A nanobody against a Planctomycetota response regulatory domain

The surface that this nanobody covers is a patchwork of helix, strand and loop, where aliphatic side chains and prolines lie among charged and amide groups. It belongs to a response regulatory domain-containing protein from Planctomycetota.

Target sequence: MPSARILIVEDERQIVDTLRDLFEQNGYETEVALNKQVAVTILQERKMDLAIISTMVQEIPGVEILHEVRKIIPNIPIIVMSNQKSKRLELSFLKAGANIFVVKPLESIFILRTIENLLKACLTPSVTKKTRAYSKNKK

Starting nanobody (VHH): EVQLVESGGGLVQPGRSLTLSCAASGFTISNYAMGWYRQAPGKQRELVAAIFSRLIYYADSVKGRFTISRDNAKNSIYLQMNSLRPEDTALYYCAAFNMSTNDHYWGQGTQVTVSS

This is the structural model for those sequences.
Amino acid sequence: MPSARILIVEDERQIVDTLRDLFEQNGYETEVALNKQVAVTILQERKMDLAIISTMVQEIPGVEILHEVRKIIPNIPIIVMSNQKSKRLELSFLKAGANIFVVKPLESIFILRTIENLLKACLTPSVTKKTRAYSKNKK
Amino acid sequence: EVQLVESGGGLVQPGRSLTLSCAASGFTISNYAMGWYRQAPGKQRELVAAIFSRLIYYADSVKGRFTISRDNAKNSIYLQMNSLRPEDTALYYCAAFNMSTNDHYWGQGTQVTVSS
């Protein structure tokens, strides 16, 4: 079964190297973009299963990168990484379409557990939901 | 109109297998998160398995016994349930999720009963 592929959009090389090593040691493939244009190019050339985006990349707000990612893969899961704990910033990114907001520094166990349970976290009805139930074969 | 239609439920003995199917219409599943939930009487609905592209989730209670799969050509997902136990008895729901909007779509469910 092919490994899931993670796009890392971050310009701090130390963080990139740490995440890349961690994810690849744990059975993921990674692609790294140090800026928005490289992120867009990667998404056009390869299927990504998950994007991890810093709140600021080479002075470009992460929300702009998030919008470009959503244009290319509308339903890709998006984790946003921030240097600061800020409820206002968190809500801004969640409203813009991020699925998860995390604060650096990222402990290895925490980020791996976050990815492992990503679909559960995104699909939990208690966060925000709009429920439709349809069946033409109702008993 | 978005529809999710489950099938394949039934009464089976412990240790046996069933395959649940969920056919989707009104949208294309290939870029959506899809999942199976179950609800036993008196219990809360729980996510059993989910799939998005190459990302897969299983609840701990079903790991190694259940397998979720997707067939894009048939616009369908499946749940292969092996080594069934009485505690797997539940109404099983197919669900589709738009992860950018957090909108959810649900089927009506198919009953699985595991009993001697």

Every structure and binding effect described here is computed rather than measured. Residues are numbered sequentially along each chain, without an antibody numbering scheme, and CDR1, CDR2 and CDR3 are the binder's three variable loops. Each mutant makes one replacement in the running best, initially the starting nanobody, and is compared with it.

1. Tryptophan in place of Asn102, in CDR3, is annotated in the prediction as affinity-neutral. The asparagine only grazes target Cys122, Lys129 and Lys130, and the much larger indole only grazes target Ala98, Asn99 and Cys122. Target Asn75 trades a backbone hydrogen bond with binder Met99 for a bond with binder Ser100, apparently an even exchange. Asn102 stays.

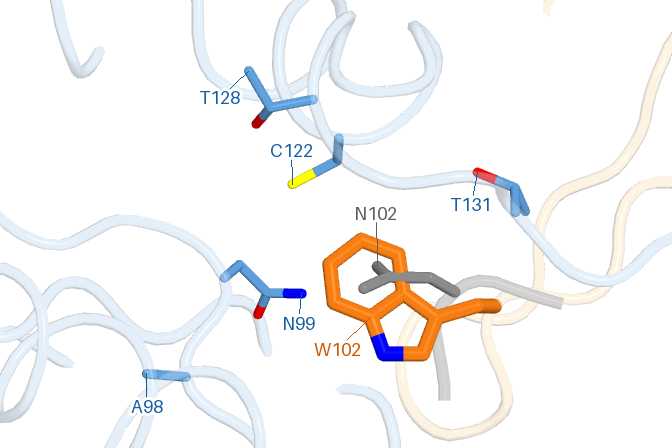
Tryptophan (orange) in place of Asn102 (gray), with target residues including Ala98, Asn99 and Cys122 in blue. The close-ups each come from a single predicted structure, whose polar contacts are dashed; a bond that most other predictions lack is treated as absent in the text.

2. For glutamate in place of Tyr57, in CDR2, the takeaway is that predicted binding deteriorates sharply. The tyrosine lies against target Lys120, so an acid might seem a natural substitute, yet the mutant cannot be placed on the target with confidence. One inference is that a ring against the lysine's hydrocarbon stem is worth more than an opposite charge. The replacement is dropped.

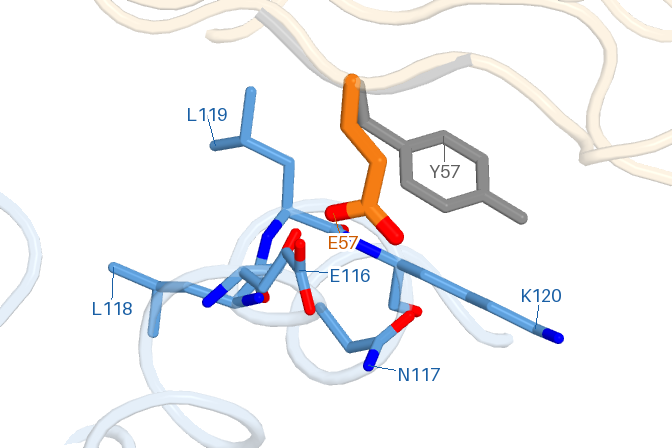
Glutamate in place of Tyr57, laid onto the earlier design's pose, with target Glu116, Asn117, Leu119 and Lys120.

3. With phenylalanine in place of Tyr105, in CDR3, computed affinity is maintained relative to the running best. The tyrosine rests against target Arg132, whereas the ring without its hydroxyl only brushes it. Loosening this contact seems to cost little, and Tyr105 remains.

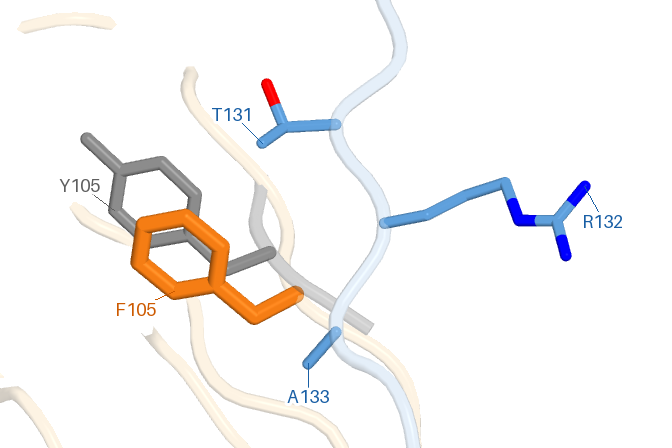
Phenylalanine in place of Tyr105, with target Thr131, Arg132 and Ala133.

4. Proline in place of Asn102 is predicted to be affinity-neutral. The asparagine's glancing contacts disappear, and proline finds no steady partner. Nearby, binder Ser100 gains hydrogen bonds to target Asn75 and the backbone of target Pro74, without evident benefit. Position 102 appears peripheral, and the running best is unchanged.

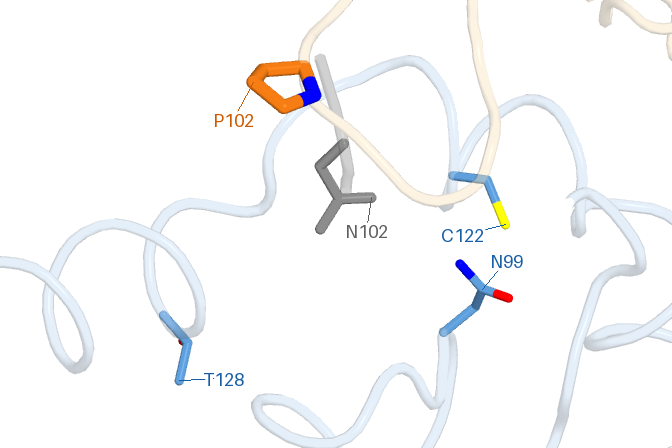
Proline in place of Asn102, with target Asn99, Cys122 and Thr128.

5. The takeaway for phenylalanine in place of Tyr57 is that modelled binding holds steady. The ring still lies along target Lys120 and now also meets target Asn117. The hydroxyl therefore looks dispensable, but the mutant is not carried forward.

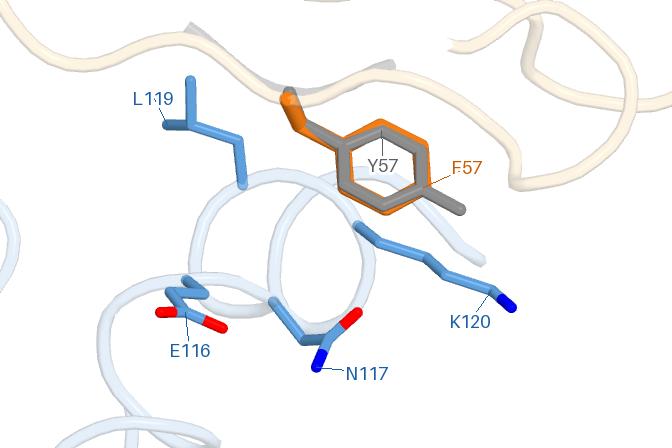
Phenylalanine in place of Tyr57, with target Glu116, Asn117, Leu119 and Lys120.

6. With tyrosine in place of Asn31, in CDR1, expected affinity stays level with the running best. Both residues make a backbone hydrogen bond to target Asn75, an interaction that needs no particular side chain. The ring adds no contact, and Asn31 is retained.

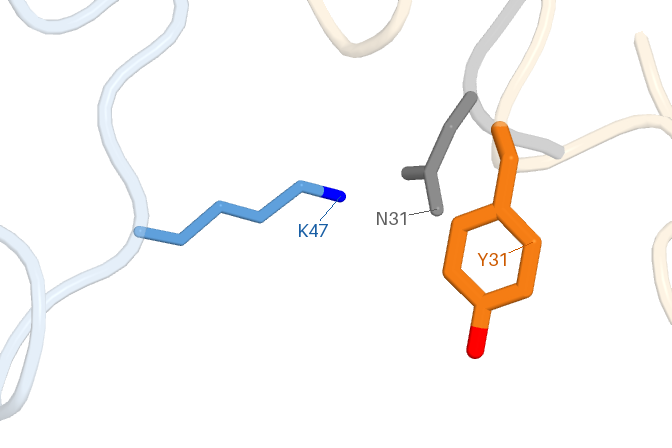
Tyrosine in place of Asn31, with target Lys47.

7. For phenylalanine in place of Ile51, in CDR2, the computed annotation is affinity-neutral. Isoleucine is only just within reach of target Leu119, and so is phenylalanine. Extra hydrophobic bulk generally helps when it is buried against a partner, which does not seem to happen here. Ile51 stays.

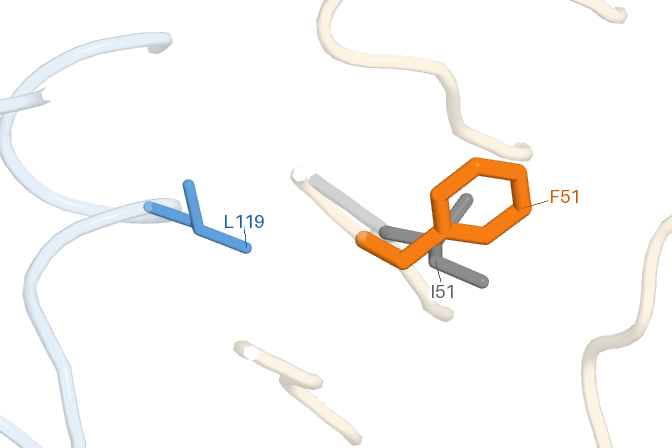
Phenylalanine in place of Ile51, with target Leu119.

8. With glutamine in place of Asn31, predicted binding holds steady. Lengthening the side chain by one methylene preserves the backbone hydrogen bond to target Asn75 and adds nothing. As with tyrosine, the main chain appears to do the work, and the running best stands.

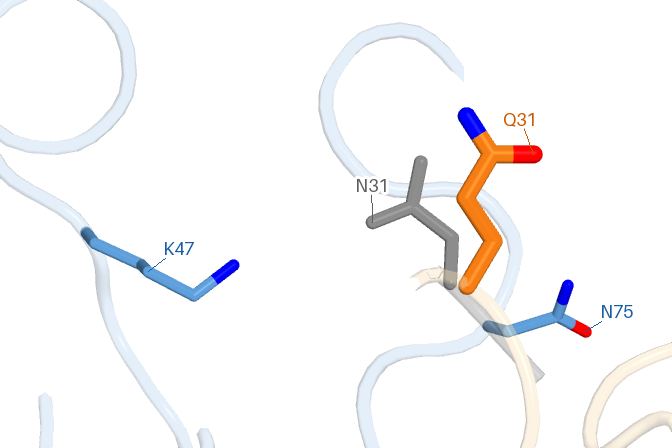
Glutamine in place of Asn31, with target Lys47 and Asn75.

9. With asparagine in place of Arg54, in CDR2, modelled affinity is maintained. Arginine forms a salt bridge with target Asp49 and a hydrogen bond to the backbone of target Lys47, but it also brings its positive charge near target Arg5. Asparagine gives up all three and hydrogen-bonds to Asp49 instead, while keeping the backbone bond to that residue and the contacts with target Pro2, Ala4 and Asp49. Lost attraction and relieved repulsion may roughly cancel. Arg54 remains.

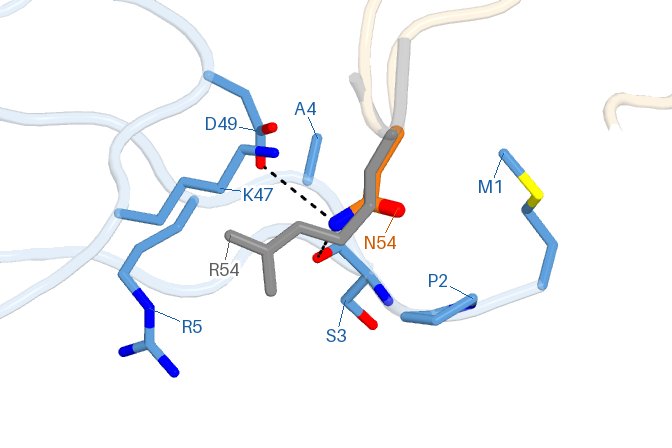
Asparagine in place of Arg54, with target Pro2, Ala4, Arg5, Lys47 and Asp49.

10. Isoleucine in place of Ser53, in CDR2, is predicted to be strongly affinity-reducing. The serine hydrogen-bonds to target Asp49, while the mutant yields no reliable bound arrangement. A branched hydrocarbon cannot replace a hydroxyl as partner to a carboxylate, and it probably crowds the site as well. Ser53 is kept.

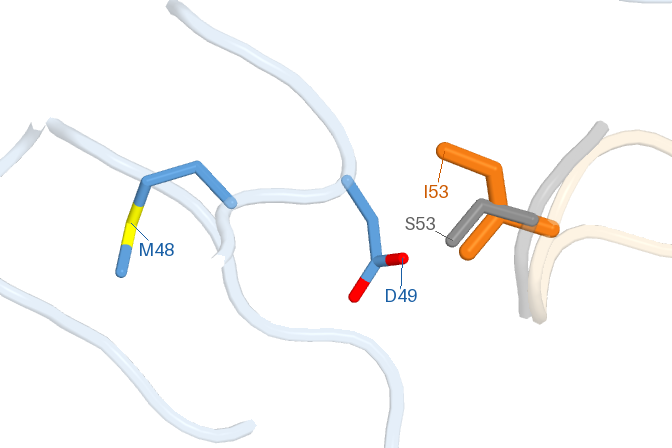
Isoleucine in place of Ser53, with target Met48 and Asp49.

11. For tyrosine in place of Phe52, in CDR2, the takeaway is that predicted binding improves. The phenyl ring nestles among target Asn75, Ile76, Pro77 and Leu119. Tyrosine keeps these neighbours, reaches target Asp49 and adds a hydrogen bond to the backbone of Ile76. The gain plausibly comes from satisfying a main-chain polar group without sacrificing the ring's fit. This mutant becomes the running best.

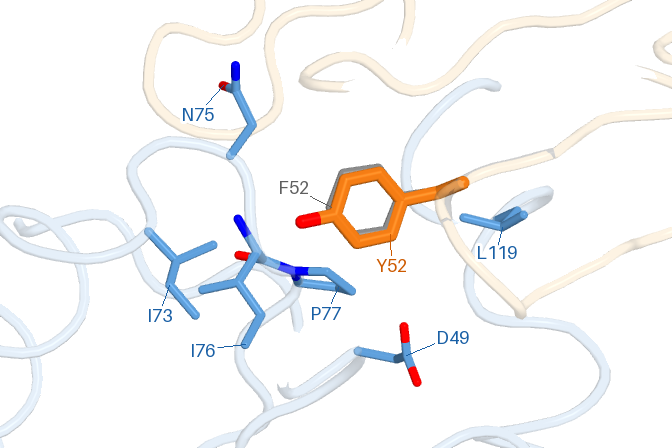
Tyrosine in place of Phe52, with target Asp49, Asn75, Ile76, Pro77 and Leu119.

12. With isoleucine in place of Leu55, in CDR2, computed affinity matches that of the new running best. Leucine touches target Ala4 and Asp49, whereas its isomer touches target Asp49 and Leu119. Binder Tyr37 also gains contact with target Pro125. An aliphatic group of the same size seems to serve equally well, and Leu55 stays.

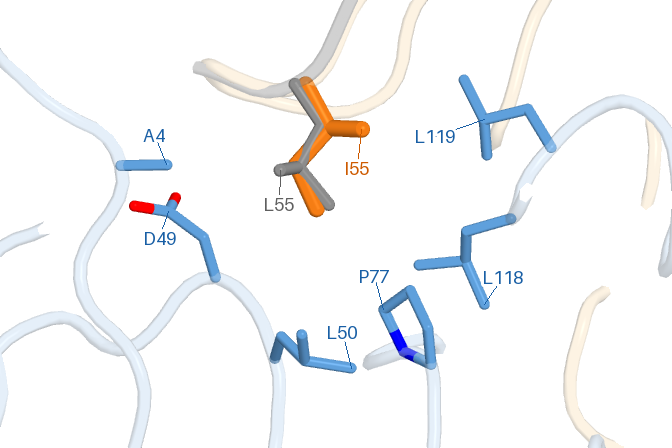
Isoleucine in place of Leu55, with target Ala4, Asp49 and Leu119.

13. For tyrosine in place of Phe97, in CDR3, the predicted annotation is affinity-neutral. Either ring covers target Cys122 and Leu123, and tyrosine adds a hydrogen bond to the cysteine's backbone. That bond may only repay the cost of taking the hydroxyl out of water. Phe97 is retained.

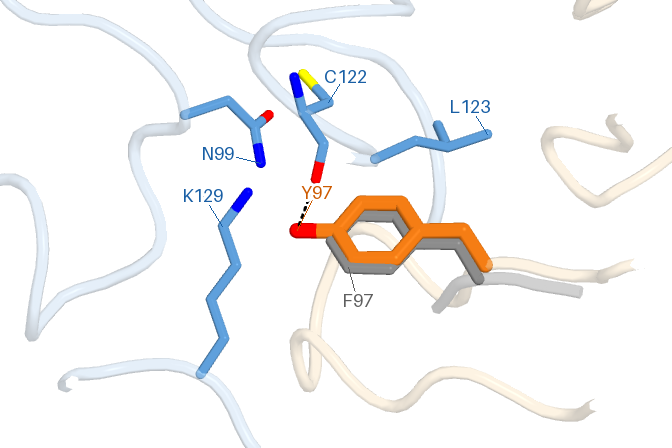
Tyrosine in place of Phe97, with target Asn99, Cys122, Leu123 and Lys129.

14. With phenylalanine in place of Leu55, modelled binding deteriorates greatly. Where leucine meets target Ala4 and Asp49, the ring meets target Pro2, Ala4 and Leu123, and the binder shifts on the surface. Binder Asn31 and Tyr37 lose their hydrogen bonds to target Asn75 and Leu123, and binder Leu47 leaves target Lys120. New contacts from binder Tyr32, Ala33 and Leu47 to target Asn75, Cys122 and Thr124, respectively, do not compensate. The ring is probably too large for the original fit, and the mutant is set aside.

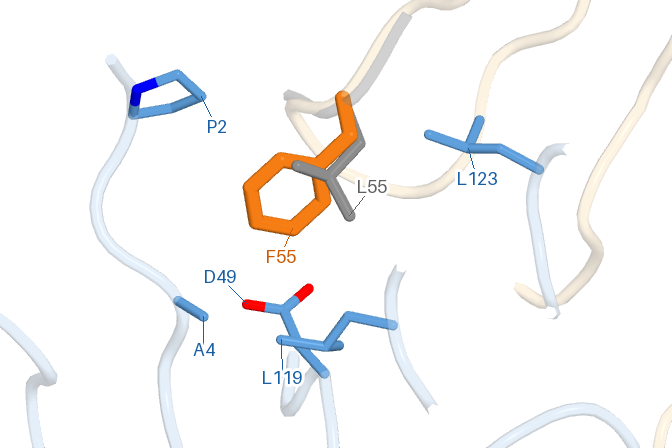
Phenylalanine in place of Leu55, the old binder laid onto the new pose, with target Pro2, Ala4, Asp49 and Leu123.

15. With glutamate in place of Asp103, in CDR3, expected affinity is maintained. Neither acid has a lasting contact with the target, and the charge is the same, so there is little for the interface to register. Asp103 remains.

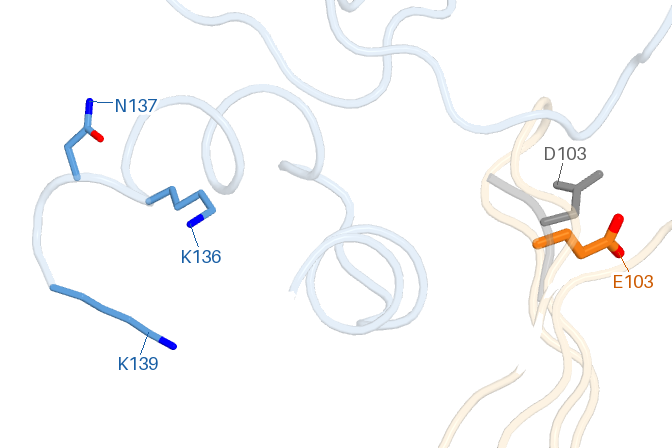
Glutamate in place of Asp103, with target Lys136, Asn137 and Lys139.

16. Phenylalanine in place of Tyr57, now in a binder carrying Tyr52, is predicted to be affinity-enhancing. The ring keeps its contact with target Lys120 and adds target Leu119, a suitable partner for a wholly nonpolar side chain. Binder framework residues Tyr37 and Trp106 both come to rest against target Pro125. The same replacement is neutral in mutant 5, so its benefit may depend on how Tyr52, which also touches Leu119, seats the loop. This mutant becomes the running best.

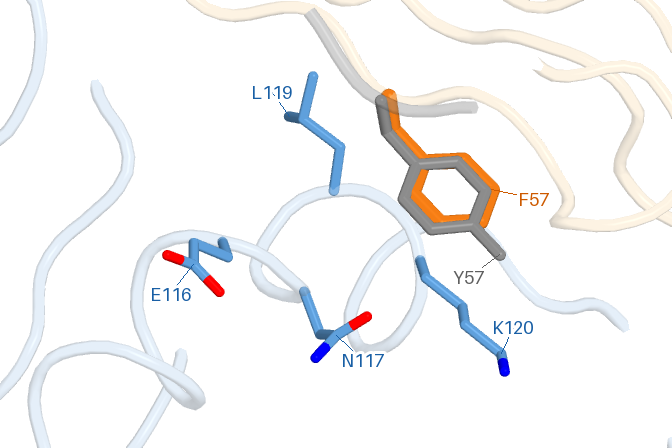
Phenylalanine in place of Tyr57, with target Glu116, Asn117, Leu119 and Lys120.

17. For valine in place of Ala33, in CDR1, the takeaway is that computed binding deteriorates severely. Both side chains touch target Leu123, but with valine, binder Tyr37 loses its hydrogen bond to that residue's backbone and its contact with target Pro125. Binder Tyr52 also parts from target Asp49. In return, binder Arg54 and Ser100 gain hydrogen bonds to target Ser3 and Asn75, and binder Leu55 reaches target Leu119. Two extra methyl groups may be enough to wedge a close fit apart. Ala33 is kept.

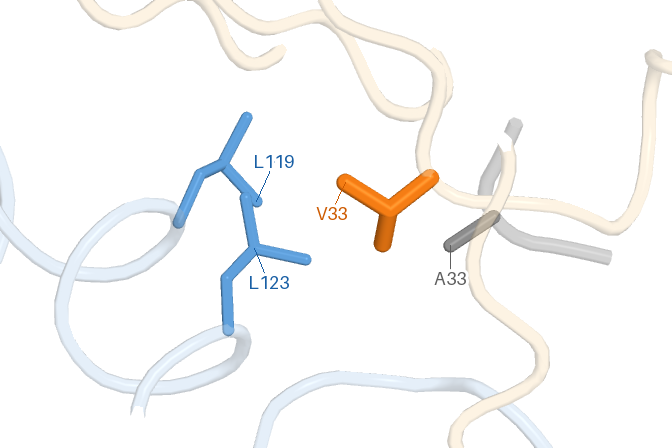
Valine in place of Ala33, with target Leu119 and Leu123.

18. With arginine in place of Ser53, predicted affinity falls far below that of the running best. Arginine could in principle turn the serine's hydrogen bond with target Asp49 into a salt bridge, but no trustworthy model of the complex emerges. Since both isoleucine and arginine fare badly here, lack of room is a likely common cause. Ser53 stays.

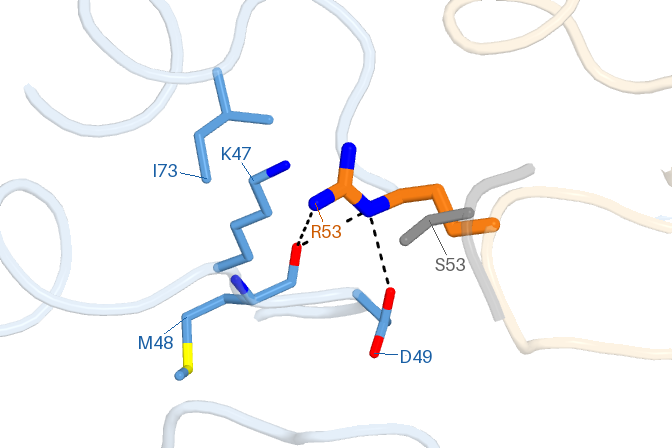
Arginine in place of Ser53, with target Lys47, Met48, Asp49 and Ile73.

The best design overall is mutant 16, which carries tyrosine in place of Phe52 and phenylalanine in place of Tyr57. Its predicted binding is far better than that of the starting nanobody, and its interface is modelled with confidence.

Final nanobody: EVQLVESGGGLVQPGRSLTLSCAASGFTISNYAMGWYRQAPGKQRELVAAIYSRLIFYADSVKGRFTISRDNAKNSIYLQMNSLRPEDTALYYCAAFNMSTNDHYWGQGTQVTVSS

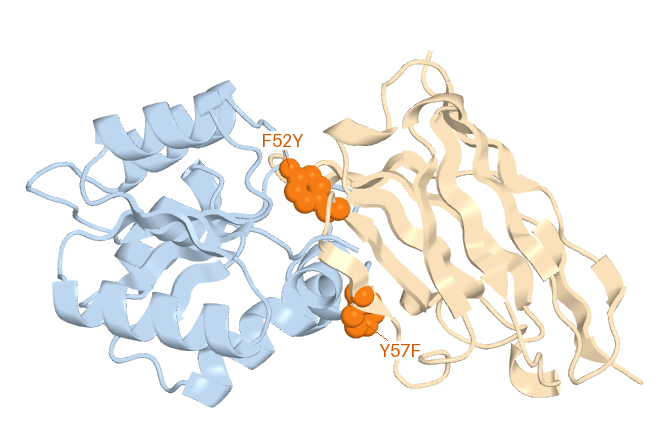
The whole final complex, with the target pale blue, the binder pale orange and the side chains that differ from the start as orange spheres.

The predictions favor a binder whose CDR2 fits closely over target Asp49, the target loop from Asn75 to Pro77, and target Leu119 and Lys120. Binder position 52 does best with tyrosine, which combines ring contacts with a hydrogen bond to the target's backbone. Position 53 calls for a small hydrogen-bonding partner for Asp49, and position 55 for a medium aliphatic side chain. Position 57 suits an aromatic ring, preferably phenylalanine once Tyr52 is present. Position 54 can engage Asp49 with either arginine or asparagine.

Around target Cys122, Leu123 and Pro125, the favored binder keeps a small alanine at position 33, an aromatic ring at 97, and its framework Tyr37 and Trp106. Those two framework residues, like binder Met99 beside target Asn75 and Pro77, are supported by their modelled contacts alone, since no mutant replaces them. The replacements tried at binder positions 31, 51, 102, 103 and 105 make little predicted difference.

The changes to avoid, on these predictions, are added bulk at positions 33, 53 and 55 and an acid in place of the ring at 57. An opposite charge nearby on the target is not reason enough to give up a side chain that already fits.